Recognition of a phage RecA-dependent nuclease by a minibinder

A tryptophan set in a loop was the most distinctive residue of this site on the phage RecA-dependent nuclease from Burkholderiales. The target sequence, which may be one domain of the protein, was: MTRAESAYLGKVARLGCACCQLLGVGEEDTPVEIHHIREGQGMAQRAPHWLAVPLCVPCHRGDRGVHGDRSILRQLKCTELELLSWVISRTQS

The starting minibinder had 89 residues: QFEKFFENLLNIFKKNYKEFEDEYEKVLEKFKNVSSPDDIKDAKKDAKDLADKVRDYYKDKDDAADFKGLFGAVAEVFVALLEKKLALQ

A model of the two together, with the target as the first chain:
């Protein structure tokens, strides 16, 4: 991981959970995990750190999260790319 | 929607890197008008060239350190999605 990638992930982590923020119930500087989006990636490929979305444990690995049944995304009517767009807009103002 | 994502991301980059606004528009147009694998190759090359130019122009500015990484990674996503779209035709 480069210095630039590490610094960027620091900005991303401070945003709080993207899903909770979009629901209107999230806060910045709350605990998150870094989710690398799968959209646009091949089966054996890993997304670069630039394609990161911050998610709390429930939204990331919980039953409704992106690694669960993904109902959180259906509730938000968002794709992974729309979550990424939200992150980029917040880090690149 | 892929197109909405495309516009939102490029508008964000355009807003922050105004010296390259015209080159951004040209790259956007190439991605929007892809109709063959050669078009994807051309768009990818132009995106990579633009990322290098912006990084070089702004290399002394802290915020610009993100640009090459983000734009390059986003361009690779666009390439992959367009490759899938053409394969379905």
């Amino acid at each position: 991981m480069t210095r630039a990638e590490s610094a960027y992930l620091g900005k991303v982590a401070r945003l709080g959970c993207a899903c909770c923020q979009l629901l209107g119930v999230g806060e910045e500087d709350t605990p998150v995990e870094i989710h690398h989006i799968r959209e646009g990636q091949g089966m054996a490929q890993r997304a670069p750190h630039w394609l990161a979305v911050p998610l709390c444990v429930p939204c990331h690995r919980g039953d409704r999260g992106v690694h669960g049944d993904r109902s959180i995304l259906r509730q938000l009517k968002c794709t992974e790319l729309e979550l990424l767009s939200w992150v980029i807009s917040r880090t690149q103002s | 929607q892929f197109e909405k994502f495309f516009e939102n991301l490029l508008n964000i980059f355009k807003k922050n890197y105004k010296e390259f606004e015209d080159e951004y528009e040209k790259v956007l147009e190439k991605f929007k008008n892809v109709s063959s694998p050669d078009d994807i190759k051309d768009a990818k090359k132009d995106a990579k060239d633009l990322a290098d130019k912006v990084r070089d122009y702004y290399k002394d500015k802290d915020d610009a350190a993100d640009f090459k990484g983000l734009f390059g990674a986003v361009a690779e996503v666009f390439v992959a999605l367009l490759e899938k779209k053409l394969a379905l035709q």

All structures and binding changes described here were computed, not observed.

Initially, binder helix 4 placed L70 against that tryptophan, W50, and against target Y8, I88 and Q92. Binder D66 paired with target K11, while binder A73, V77, A80 and L81 ran along the target loops bearing W50, L51, E39 and G40. From helix 1, F5, L9, I12, F13 and N16 followed the target helix from L81 to Q92. Both chains had a leucine at position 81.

Variant 1. Predicted affinity for the target after A64→V was essentially unchanged. Neither side chain at this helix 4 position made steady contact with the target. Binder D66 gained packing against target Y8, but the starting design remained the current lead.

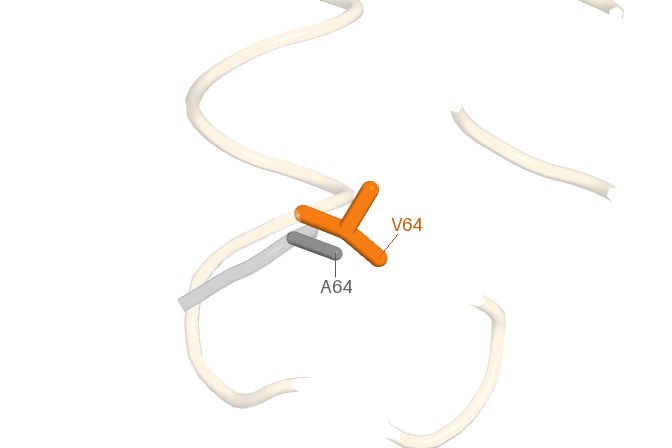
Binder A64→V, with the old side chain gray and the new one orange; target residues, blue in close-ups, were too distant to be drawn. Dashes in these pictures mark polar contacts in a single prediction; the description keeps to bonds found in a majority of the models.

Variant 2. With D66→S in helix 4, recognition was expected to continue much as before. Aspartate had formed a salt bridge with target K11 and a hydrogen bond to target Q92, whereas serine kept only the packing against target W50. Those polar links apparently added little, perhaps because water competed for them. D66 was retained.

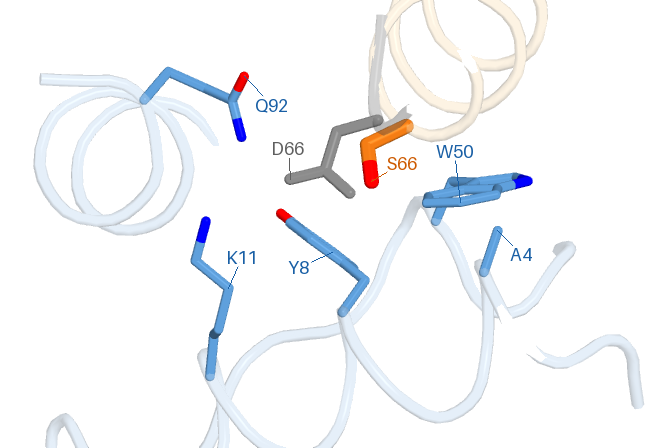
Binder D66→S with target A4, Y8, K11, W50 and Q92.

Variant 3. For F5→I, modelled binding improved relative to the current lead. In helix 1, phenylalanine had rested on target L81 and S85; isoleucine kept the leucine contact and met target E82 instead of S85. A smaller side chain may have sat more easily against the target helix than the rigid ring. This variant became the current lead.

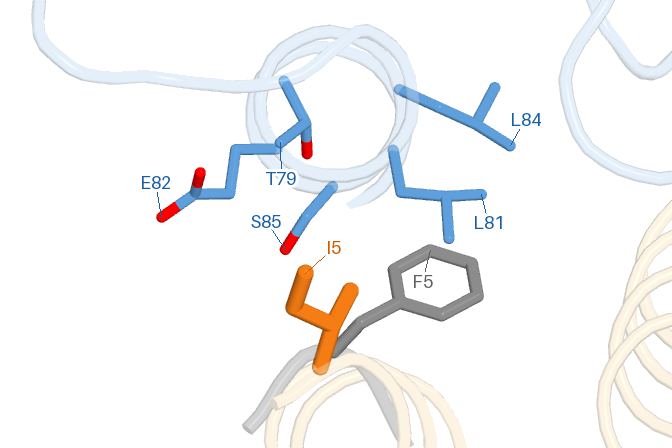
Binder F5→I with target T79, L81, E82, L84 and S85.

Variant 4. Computed affinity after K4→R was about the same. The mutation preserved a positive charge on helix 1, but neither lysine nor arginine engaged the target steadily, and it was not adopted.

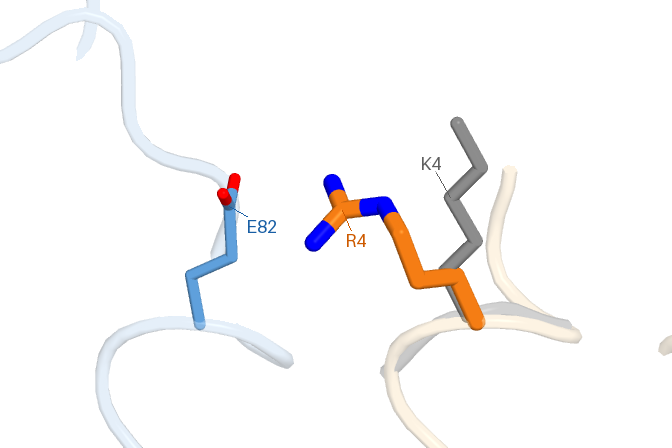
Binder K4→R with target E82.

Variant 5. When I5→S, D62→E and D63→K were made together, recognition was predicted to improve. S5 still touched target L81 but left E82. In helix 4, E62 formed a salt bridge with target K11 that the shorter aspartate had not made, while position 63 stayed out of contact. Elsewhere, binder L9 exchanged target I88 for L84, binder I12 gained target S85, and binder Y17 hydrogen-bonded to target Q92. Either the added charge pair or a resettling of helix 1 could have helped, but no mutation was tested alone. All three passed into the current lead.

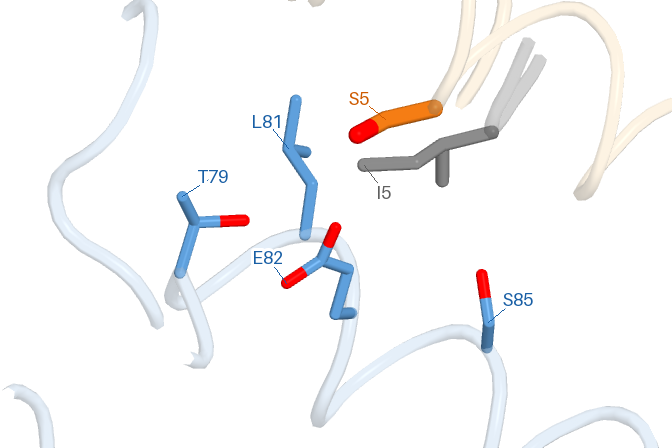
Binder I5→S with target T79, L81, E82 and S85.

Variant 6. For E62→W, G69→Y and L81→Y, all in helix 4, predicted binding deteriorated sharply. W62 lay against target K11 without the former salt bridge, and Y69 packed against target W50, which glycine had only grazed. Y81 lost the leucine's hold on target E39 and G40. Binder F2 and D66 gained packing, but binder A80 left target G40, and binder N16 and D66 lost their hydrogen bonds to target Q92. Weaker contact with the E39 loop was a plausible cause, though the mutations were not separated here. The set was discarded.

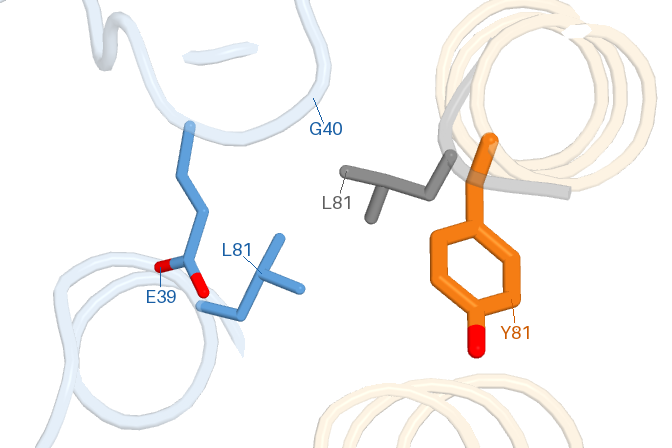
Binder L81→Y with target E39, G40 and L81.

Variant 7. Modelled affinity after L9→Y, A73→G and V77→P was greatly reduced. Y9 kept the contacts with target L84 and S85, adding target I88 and a hydrogen bond to the backbone of target L81. Binder A73 and V77 had both packed against target L51; now G73 scarcely reached it and P77 met target G40 instead. Glycine and proline tend to destabilize helices, so helix 4 may have been disturbed, consistent with binder A80 and L81 also losing loop contacts. None of these mutations was kept.

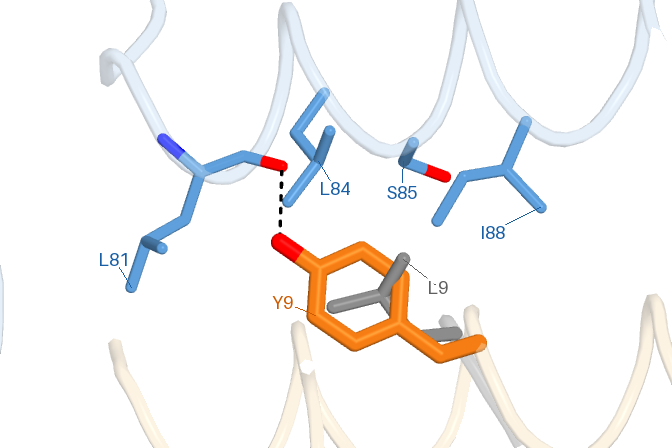
Binder L9→Y with target L81, L84, S85 and I88.

Variant 8. With L70→I, recognition was expected to remain about level. Isoleucine met the same target residues, Y8, W50, I88 and Q92, suggesting that this largely hydrophobic patch accepted either isomer. Binder D66 lost its hydrogen bond to target Q92, and binder V77 its contact with target L51, at no evident cost. L70 stayed.

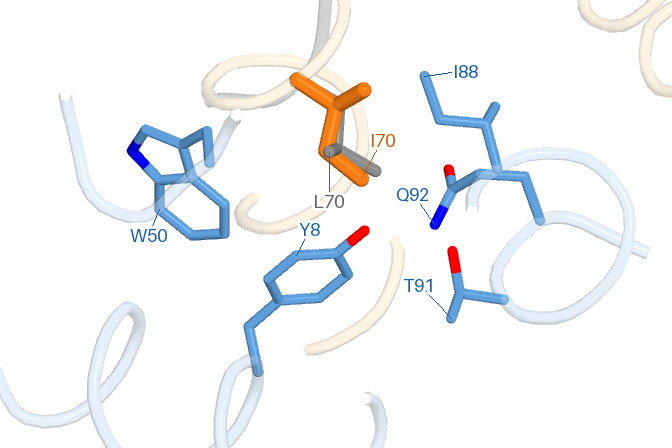
Binder L70→I with target Y8, W50, I88, T91 and Q92.

Variant 9. For binder L81→Q, computed binding deteriorated relative to the current lead. Leucine's packing against target E39 and G40 gave way to a hydrogen bond with E39. Binder F2 gained target L81 and binder V77 gained target E39, without making up the loss. Nonpolar cover of this loop seemed worth more than a polar link, and leucine was retained.

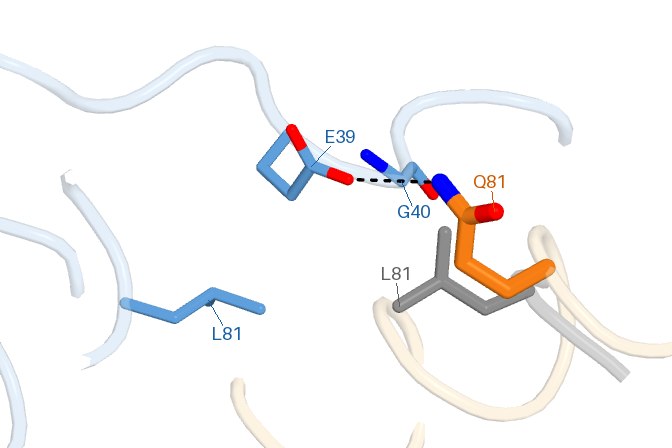
Binder L81→Q with target E39, G40 and L81.

Variant 10. Predicted affinity after I12→V was little changed. The shorter side chain kept target I88 and S89 but no longer reached S85. Nearby in helix 1, S5 gained a hydrogen bond to target E82 and L9 touched target L81, possibly in compensation. The mutation was not carried forward.

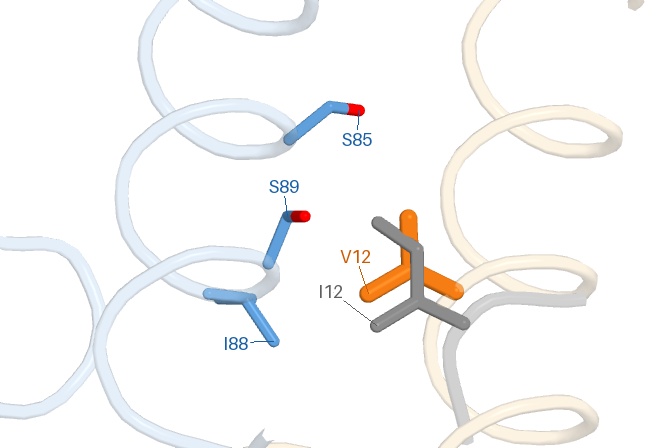
Binder I12→V with target S85, I88 and S89.

Variant 11. When G69→Y was made alone, recognition was predicted to continue largely unaltered. Tyrosine turned a glancing contact with target W50 into packing. Binder D66 also met W50 and binder S5 bonded to target E82, while the links from binder E62 to target K11 and binder D66 to target Q92 disappeared. This tyrosine by itself therefore did not explain variant 6. The current lead kept glycine.

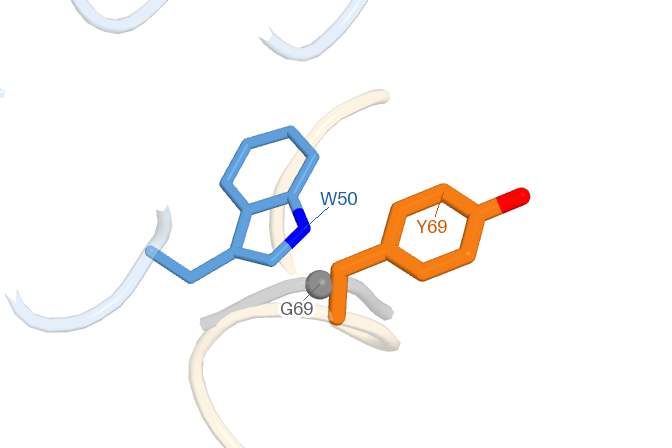
Binder G69→Y with target W50.

Variant 12. For F67→M in helix 4, modelled binding improved. Phenylalanine had made no steady target contact, and methionine only brushed target Q92. Binder A73 gained target W50, while binder F13 left target I88 and binder N16 lost its hydrogen bond to the Q92 backbone. These contacts did not clearly explain the gain; the flexible methionine may have eased packing within the binder. This variant became the current lead.

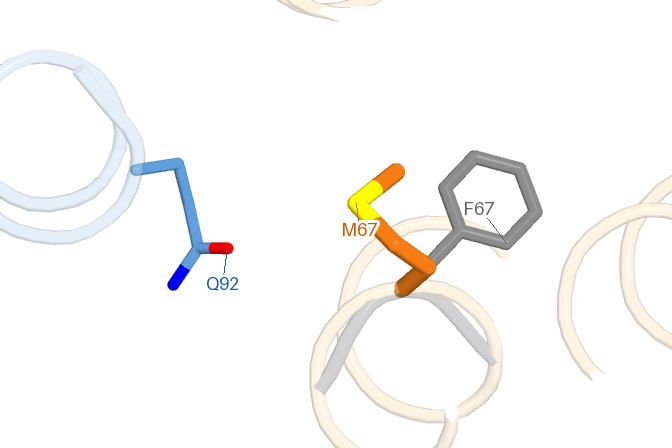
Binder F67→M with target Q92.

Variant 13. Computed affinity after binder L81→K was reduced. Lysine lay along target E39 and formed a salt bridge with it, but gave up target G40. New contacts from binder L9 to target L81 and binder V77 to target E39 did not compensate. As with glutamine, a polar partner for E39 appeared a poor trade for covering the glycine, and leucine stayed.

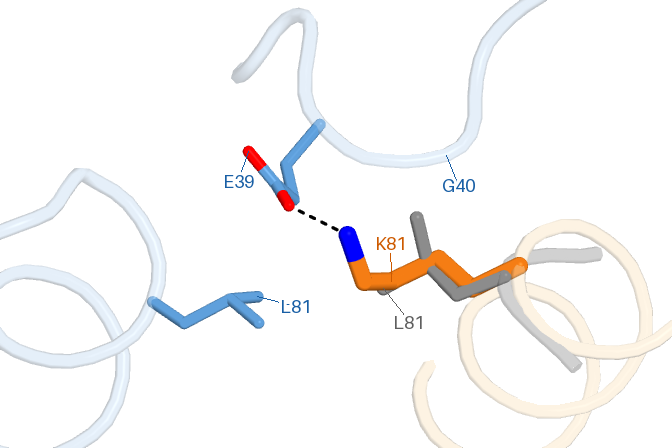
Binder L81→K with target E39, G40 and L81.

Variant 14. With F6→M, I12→A and E62→D, recognition was expected to hold roughly steady. Position 6 remained out of contact, A12 kept target I88 but lost S85, and the shorter D62 no longer paired with target K11. In helix 1, S5 and N8 gained hydrogen bonds to target E82 and L9 met target L81, which may have offset the losses. The current lead was unchanged.

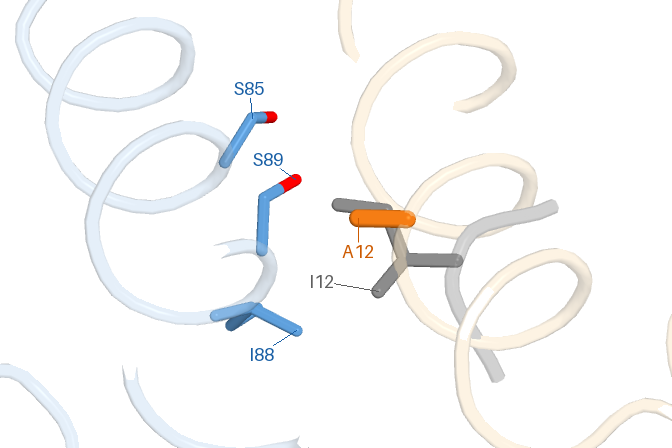
Binder I12→A with target S85, I88 and S89.

Variant 15. For G69→I, predicted binding fell far below that of the current lead. Isoleucine packed against target W50, with the same gains and losses elsewhere as tyrosine in variant 11, except that binder Y17 also lost its hydrogen bond to target Q92. Size alone was an unlikely cause, since tyrosine had been tolerated, albeit before F67→M. Branching next to the backbone may instead have crowded the tryptophan. Glycine was retained.

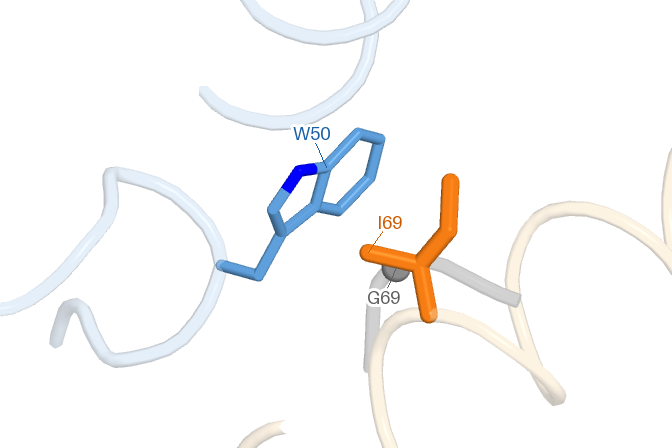
Binder G69→I with target W50.

Variant 16. Modelled affinity after D66→R, A73→I and L81→I was greatly reduced. The binder could not be placed reliably on the target, so the new contacts were unknown. Arginine might have repelled target K11, and I73 might have been too bulky beside target W50 and L51, but no single mutation could be blamed. All three were dropped.

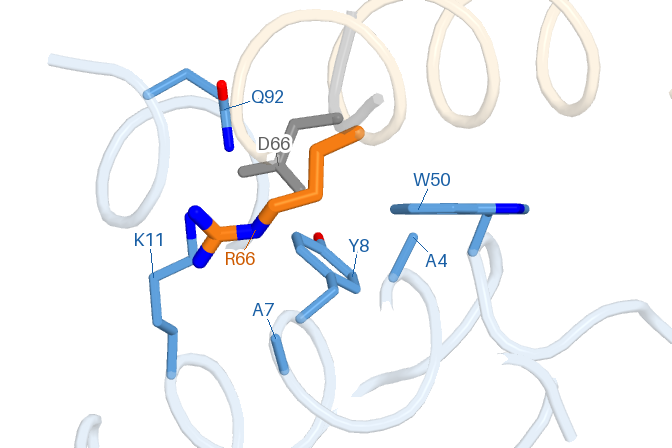
Binder D66→R, laid onto the earlier design's pose, with target A4, A7, Y8, K11, W50 and Q92.

Variant 17. When K4→R was made again, now in a changed background, recognition was predicted to stay about the same. Once more neither side chain held a steady target contact, and lysine remained.

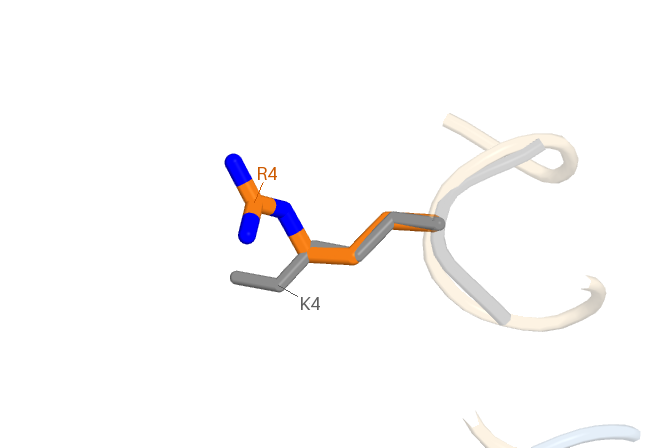
Binder K4→R, with no target residue near enough to be drawn.

The best design was variant 12, carrying F5→S, D62→E, D63→K and F67→M relative to the start. It was predicted to bind far better than the starting design, through a confidently modelled interface. Its sequence was: QFEKSFENLLNIFKKNYKEFEDEYEKVLEKFKNVSSPDDIKDAKKDAKDLADKVRDYYKDKEKAADMKGLFGAVAEVFVALLEKKLALQ

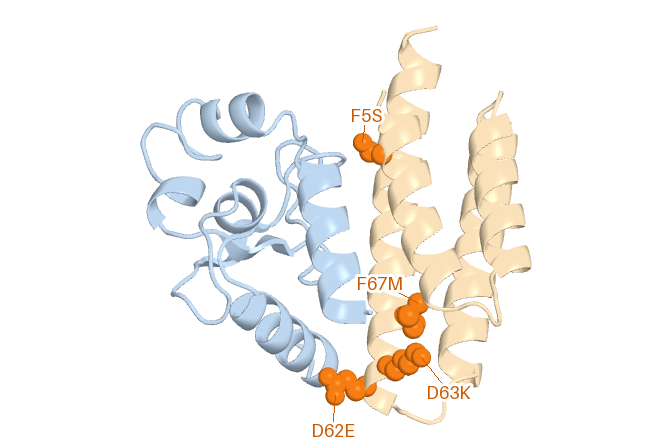
The final complex, with the target pale blue, the binder pale orange and the side chains that differ from the start as orange spheres.

Overall, the predictions favored a nonpolar face on binder helix 4. It comprised leucine or isoleucine at position 70 against target Y8, W50, I88 and Q92, compact A73 and V77 at the target's W50–L51 loop, and A80 and L81 at its E39–G40 loop. On helix 1 they favored aliphatic L9 and I12 along target L84, S85 and I88, with something smaller than phenylalanine at position 5. At the margin, binder position 67 did better with methionine than phenylalanine. Binder E62 and D66 complemented target K11, though either salt bridge could be lost with little predicted change, and binder Y17 supplied a hydrogen bond to target Q92.

The predictions disfavored glutamine or lysine at binder position 81 and isoleucine at 69. Less certainly, because they appeared only in combination, they also argued against helix-breaking residues at 73 and 77, added bulk at 73 or 81, and a positive charge at 66.